Mutating a nanobody against a Bacteroidales prolyl isomerase

A tryptophan, with tyrosines and phenylalanines for company, gives this site its aromatic character. The target is a peptidyl-prolyl cis-trans isomerase from Bacteroidales, and the binder is a nanobody. Every structure and binding outcome here is computed, not measured.

Target sequence: MPQVDNTYKLRNQEFLQEYAQKPGVKIMFNGVMYREISKGNGPKPSPKSFVTVHYVGKLINGKVFDQTQKGRPATFRLNELITGWITSLREMPCGSRWEIVIPYNLGYGSRPSGPIKAFSTLIFDITLLDVR

Starting nanobody: QVQLQESGGGLVQAGGSLRLSCTTSGLTDSNYLISWFRQAPGEEREFVGAIVWLTGATDYADSVKGRFTISRDNAKNTFYLQMNSLKTEDTAVYYCAALRWSGARLGQEYDYWGQGTQVTVSS

The two are predicted to dock like this:
């Protein structure tokens, strides 16, 4: 049976500590961190909203695991998303662009998903284009 | 109408190499995670590796990391599993699978599976 790489888990946790010290970083009640790249002035999503976004997702080593293509944003129902996205989007005025850093317990936790290993800190650049 | 078809399986000696193919049809865009799994007799199906179609990002099970490589040929709608330094433990039926995947969603199950191709590694 393969074992969990405790070194990788620790590096992902250390990234959170380092990111928290960067200028402009804000921390939500559940530990999601973010930095406002640009501010929107539209409505914030509600729990039943659909959100249309452009995003890039990467790991702490800079590897991009997912992204939207230019001109082809994604639309999600808020309730289908990982917890770190839900809590972040509920606070994002439509039109905003945020960098969001998600601790693994608010992402995929101890289970891998696609190219995302267990215990991964997730870093997203999200532009919120529409809220319905 | 989505179909996945594996090919390229066979008998190979330990230390040898083999390349499996997964030919896809009916996938209407590139919003898929394409994965290889394997299952030996009496065992649970085991993740081998995956590639995000759009970005080319890959991940591999620890047991195959450094020996197996996933690649794609978009012109042929085909994904490959290159298997090097094969061991008898790699003997299994190999499956390709596809999932409409996002790195932001929960609860994602593979939607489509191929029929499988047998790989037998002899000592």
């Amino acid at each position: 049976m393969p074992q969990v790489d405790n070194t990788y888990k620790l590096r992902n946790q250390e990234f959170l500590q380092e990111y928290a010290q960067k200028p402009g970083v804000k921390i939500m009640f559940n530990g999601v961190m973010y930095r406002e790249i640009s501010k929107g002035n539209g409505p914030k999503p509600s729990p039943k909203s659909f959100v249309t976004v452009h995003y890039v997702g990467k790991l702490i080593n800079g590897k991009v695991f997912d992204q939207t293509q230019k001109g082809r944003p994604a639309t999600f129902r808020l309730n289908e998303l990982i917890t770190g996205w839900i809590t972040s989007l509920r606070e994002m005025p439509c039109g905003s662009r945020w960098e969001i850093v998600i601790p693994y317990n608010l992402g995929y936790g101890s289970r891998p998903s696609g190219p995302i290993k267990a215990f991964s800190t997730l870093i997203f650049d999200i532009t919120l284009l529409d809220v319905r | 109408q989505v179909q996945l078809q594996e090919s390229g399986g066979g008998l190979v000696q330990a230390g040898g190499s083999l390349r499996l193919s997964c030919t896809t049809s009916g996938l209407t865009d590139s919003n898929y995670l394409i994965s290889w799994f394997r299952q030996a007799p009496g065992e649970e199906r085991e993740f081998v590796g995956a590639i995000v179609w759009l970005t080319g990002a890959t991940d591999y099970a620890d047991s195959v990391k450094g020996r197996f490589t996933i690649s794609r040929d978009n012109a042929k709608n085909t994904f490959y599993l290159q298997m090097n330094s094969l061991k008898t433990e790699d003997t299994a039926v190999y499956y390709c699978a596809a999932l409409r995947w996002s790195g932001a969603r929960l609860g994602q199950e593979y939607d489509y599976w191929g029929q499988g191709t047998q790989v037998t590694v002899s000592s």

Numbering is sequential along each chain, with no antibody scheme. At the start, binder residues 101 to 106 in CDR3 lie against the target's Y55, F65, F76, W85 and Y108, while CDR2 meets the target's K63 to Q69 stretch and P115. Each variant is made from, and compared with, the best nanobody so far, called the reference.

With G103F, predicted binding goes down. This CDR3 glycine hydrogen-bonds through its backbone to target D66 and Y108, and the phenylalanine version cannot be placed reliably. The ring probably needs more room than there is.

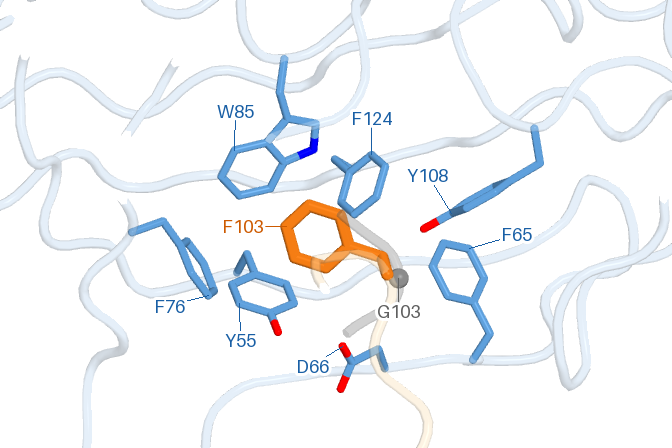
G103F near target D66, W85 and Y108, with the old residue gray, the new one orange and target residues blue. Here and below, any dashes link polar atoms that lie close in one sampled model; the text goes by what most predictions agree on, which may be fewer bonds.

A57F is predicted to make the binder superior to the reference. The CDR2 alanine touches target F65 and P115, and phenylalanine keeps both while reaching L59, K63 and V64. Covering more of this largely nonpolar patch seems to outweigh the hydrogen bonds lost by binder T58 and W101. A57F is carried forward.

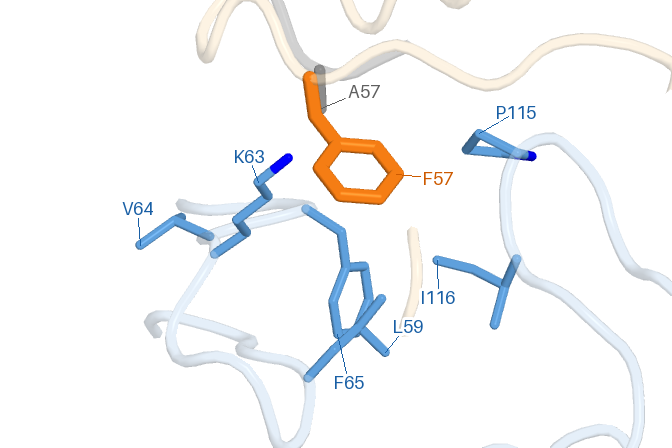
A57F with target L59, K63, V64, F65 and P115.

For T55M, modelled affinity is severely compromised. The CDR2 threonine rests against target D66 and Q67, whereas the methionine variant has no dependable pose. A long side chain may not fit so close to that strand.

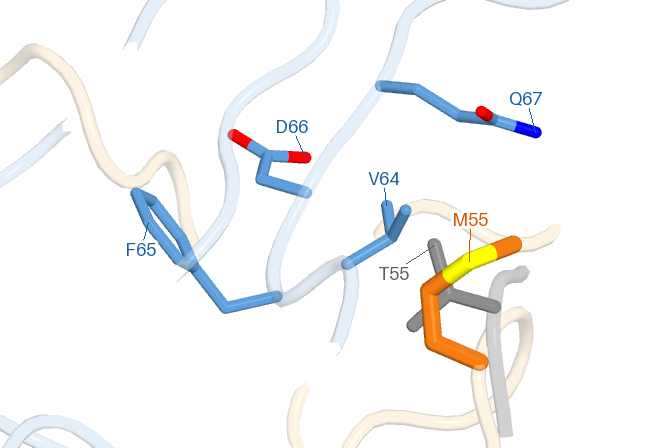
T55M beside target V64, F65, D66 and Q67.

The computed effect of A104P on binding is a reduction. Proline preserves this CDR3 alanine's contacts with target F76 and W85 and its backbone hydrogen bond with I82, and adds packing against L81 and I82. However, binder S102 loses its hold on target Y55 and F76, so the rigid ring may disturb the neighbouring loop.

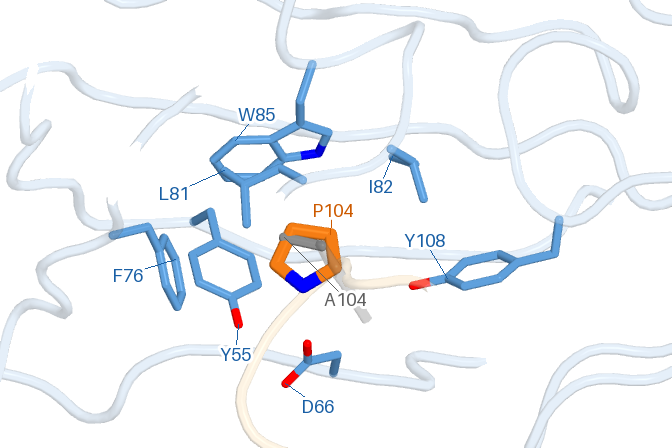
A104P among target F76, L81, I82 and W85.

The W101M variant is expected to bind far less tightly than the reference. The CDR3 tryptophan spans target F65, D66 and P115, and methionine yields no trustworthy complex. A flexible chain is probably a poor substitute for that broad, flat ring.

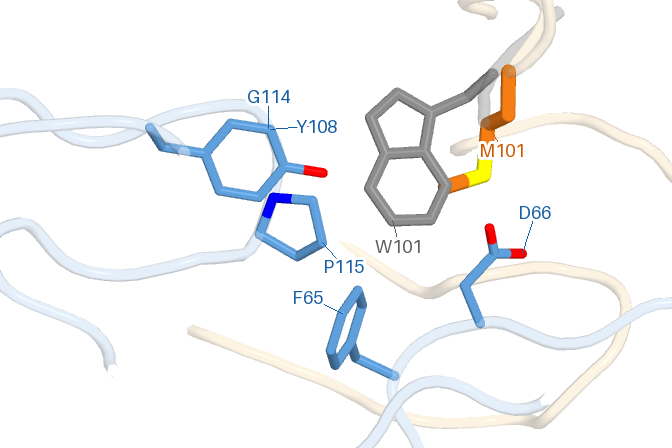
W101M laid onto the earlier design's pose, with target F65, D66 and P115.

Incorporating L106R is predicted to boost affinity. The CDR3 leucine leans on target I82 and Y108. Arginine instead hydrogen-bonds to the backbone of N79 and L81, while its own main chain pairs with that of target E80. Accessible backbone groups plausibly make this spot hospitable to a polar residue. L106R joins A57F in the reference.

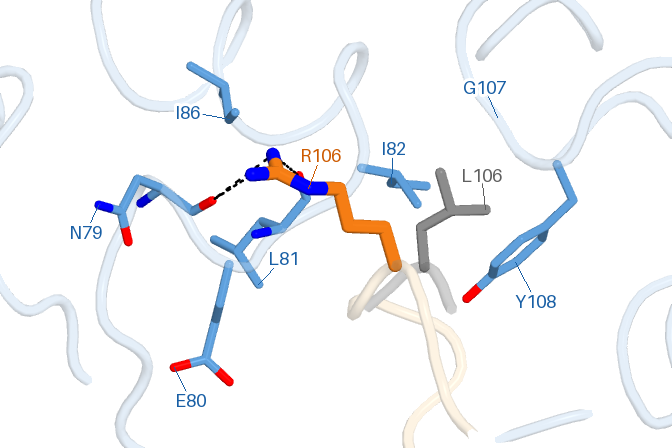
L106R with target N79, E80, L81, I82 and Y108.

With S102H, predicted binding drops sharply. The CDR3 serine hydrogen-bonds to target Y55, touches F76 and bonds through its backbone to Y108. Histidine leaves the pose uncertain, perhaps because its ring crowds those aromatics.

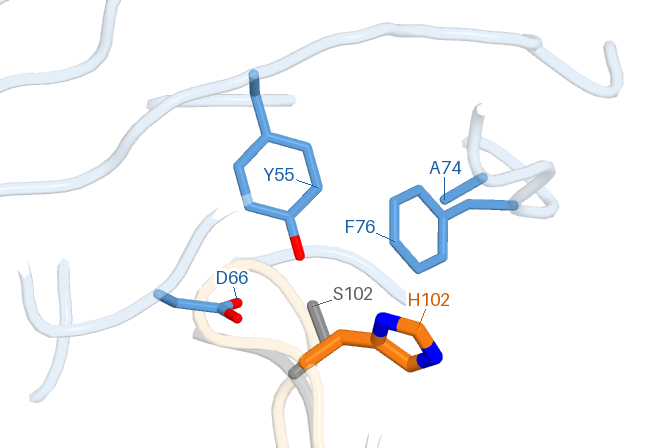
S102H near target Y55, D66 and F76.

S102N makes the modelled binder far inferior to the reference. No reliable arrangement replaces the serine's contacts with target Y55, F76 and Y108. Asparagine can also hydrogen-bond, which suggests that size and geometry matter here as well as polarity.

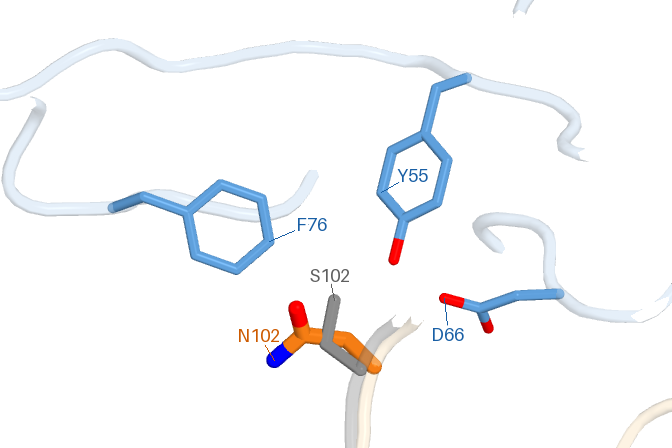
S102N with target Y55, D66 and F76.

Predicted affinity for G103Q is badly compromised. Glycine holds its backbone against target D66 and Y108, but glutamine gives no convincing pose. As with phenylalanine, bulk is the likely problem.

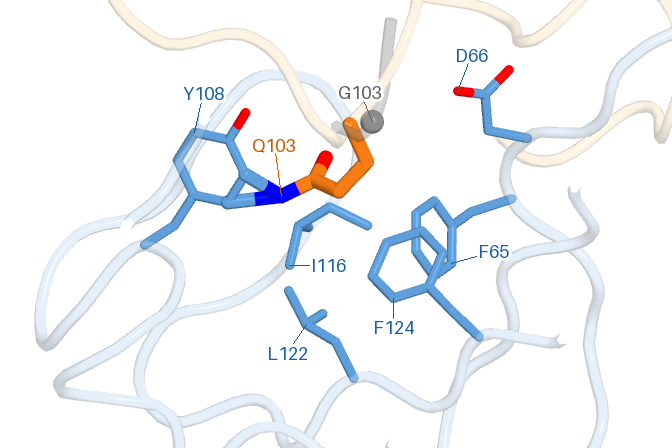
G103Q among target F65, D66, Y108 and F124.

The computed effect of R106A is roughly neutral. Alanine gives up the hydrogen bonds to target N79 and L81, keeps the main-chain bond with E80 and touches I82. Arginine's side-chain bonds therefore look dispensable, and may not explain its advantage over leucine. The reference keeps R106.

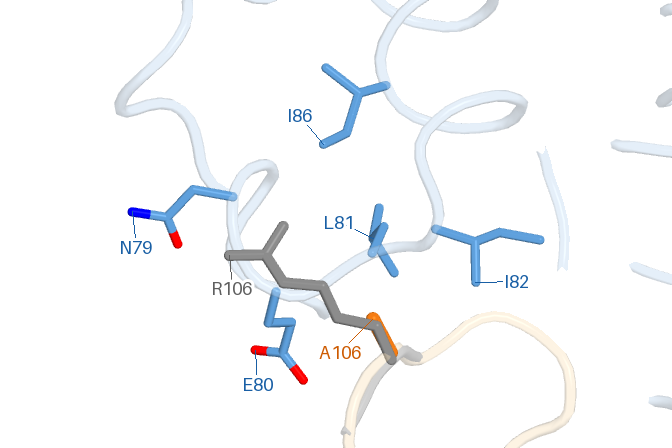
R106A beside target N79, E80, L81 and I82.

The F57I variant is expected to bind much less tightly. Isoleucine still meets target K63, F65 and P115 but no longer reaches L59, and binder S30, L33 and T55 each lose an interaction. Given that alanine also does worse here, the ring's reach appears to matter more than hydrophobicity alone.

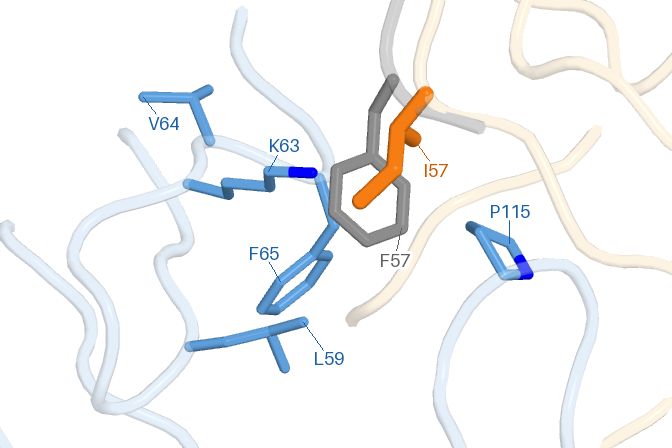
F57I with target L59, K63, F65 and P115.

Incorporating G103F, now alongside F57 and R106, is predicted to reduce affinity greatly. Again, glycine's backbone bonds to target D66 and Y108 give way to an uncertain pose. The other mutations apparently create no room for a ring.

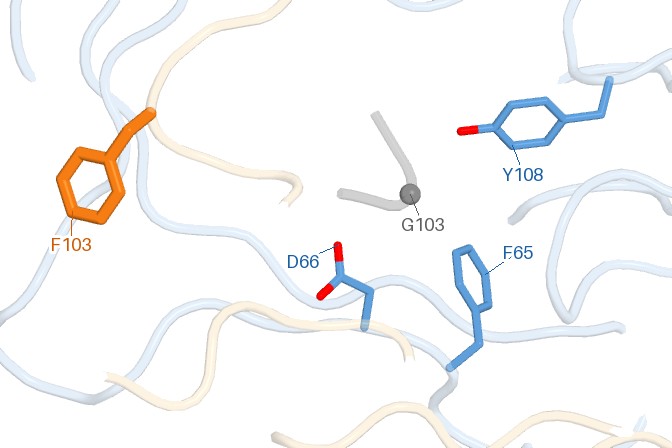
G103F laid onto the earlier design's pose, with target F65, D66 and Y108.

With V52A, computed binding falls steeply. This CDR2 valine sits against target P115, and the alanine variant cannot be positioned with confidence. Valine's methyl groups may be needed to cover the proline or to support the binder's own loop.

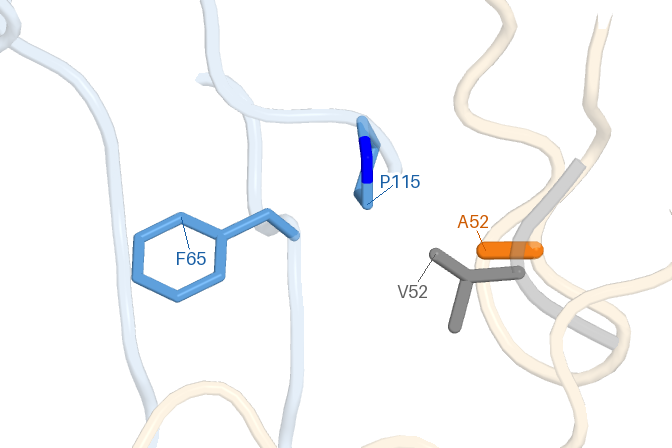
V52A near target F65 and P115.

T55F is predicted to leave the binder far inferior to the reference. Threonine now hydrogen-bonds to the backbone of target F65 and lies along F65, D66 and Q67. Phenylalanine, like methionine, produces no credible complex, which points to limited space.

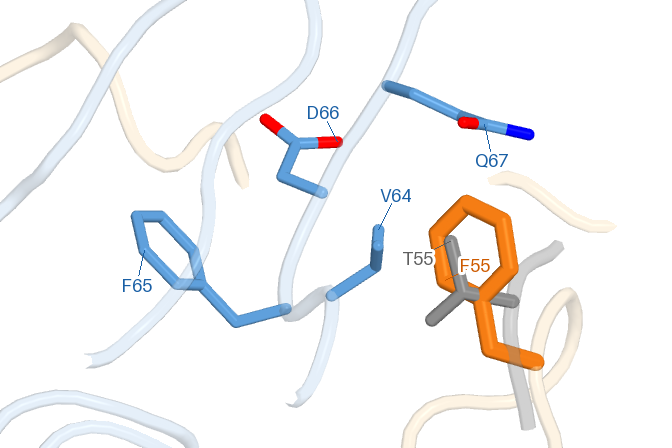
T55F beside target V64, F65, D66 and Q67.

Modelled affinity for G103A is essentially unaltered. Alanine retains the backbone bonds to target D66 and Y108 and adds packing against F65, D66 and F124, while binder S30, W101 and S102 each lose an interaction. A methyl group seems to fit without net benefit, and G103 stays.

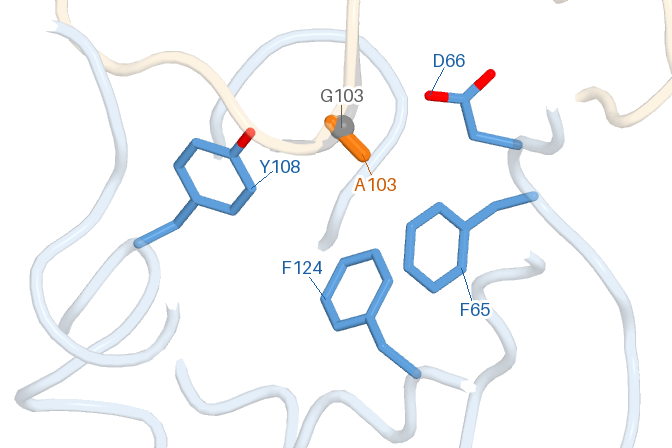
G103A among target F65, D66, Y108 and F124.

The predicted effect of L33T is a large reduction in binding. Both residues touch target P115 from CDR1, so the direct contacts do not explain it. Binder D59 does lose contact with that proline, which may reflect looser packing around it.

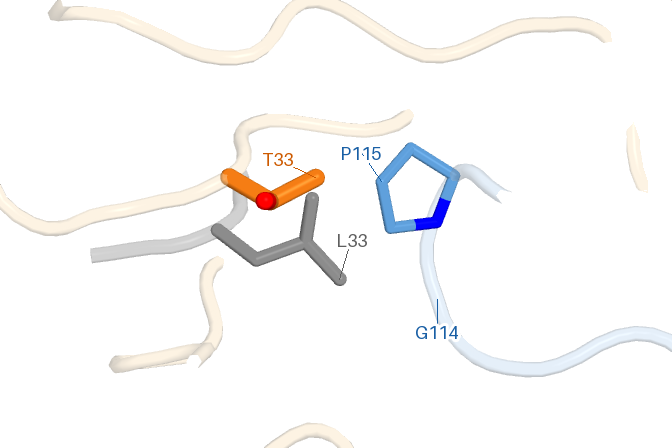
L33T with target G114 and P115.

The V52S variant is expected to bind far more weakly than the reference. Where valine rests on target P115, serine gives no reliable pose. Since alanine fares similarly, lost nonpolar bulk is a likelier cause than the added hydroxyl.

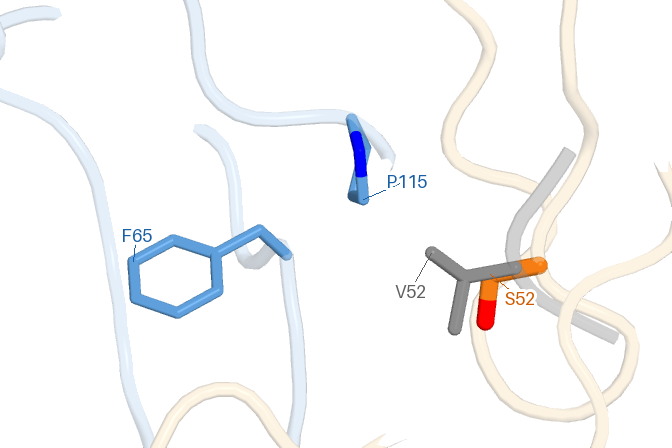
V52S near target F65 and P115.

Incorporating T55V is predicted to raise affinity. Valine swaps threonine's hydroxyl for a methyl, giving up the hydrogen bond to the target's F65 backbone but adding V64 to its contacts with F65, D66 and Q67. The same compact, branched shape with more nonpolar surface seems to suit this spot. T55V is kept.

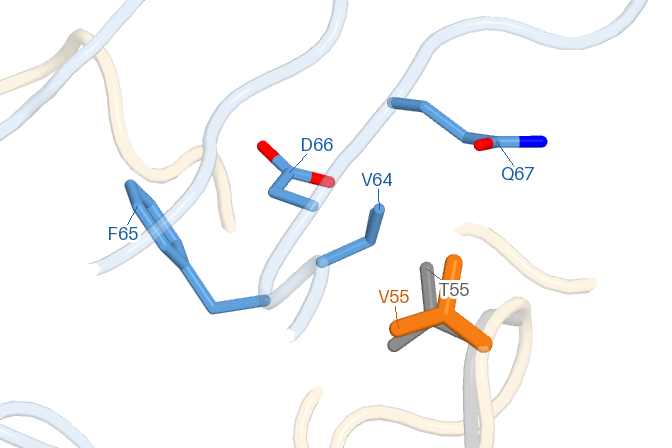
T55V beside target V64, F65, D66 and Q67.

The best design overall carries T55V, A57F and L106R. It is predicted to bind far better than the starting nanobody, and its interface is modelled with confidence.

Final sequence: QVQLQESGGGLVQAGGSLRLSCTTSGLTDSNYLISWFRQAPGEEREFVGAIVWLVGFTDYADSVKGRFTISRDNAKNTFYLQMNSLKTEDTAVYYCAALRWSGARRGQEYDYWGQGTQVTVSS

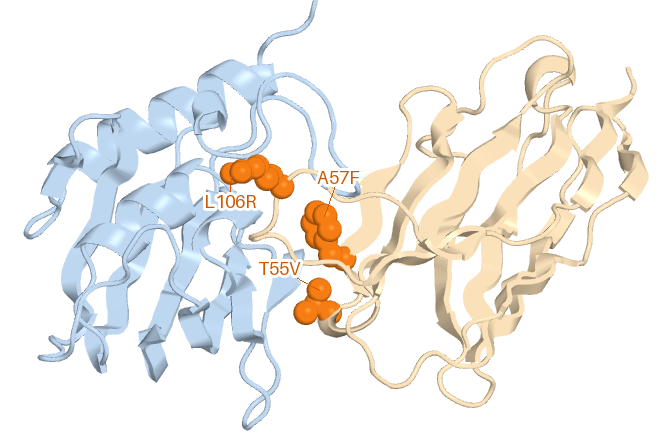
The final complex, with the target pale blue, the binder pale orange and the side chains of binder V55, F57 and R106 as orange spheres.

For this target, the predictions favor a close nonpolar fit around its F65 and P115. On the binder, that means broad aromatics at 57 and 101, leucine at 33 and valine at 52, since each smaller replacement tried is costly. Position 55 does best with a compact, branched valine, and poorly with methionine or phenylalanine.

Among the target's Y55, F76, W85 and Y108, the predictions favor small binder residues that preserve the loop's hydrogen bonds: serine at 102, glycine or alanine at 103, and alanine at 104. Avoid further bulk at 102 and 103, and proline at 104. Binder R105 forms a salt bridge with target E80, though no variant tests its importance. Position 106 is more forgiving, with arginine and alanine about equal and both pairing their backbone with that of target E80.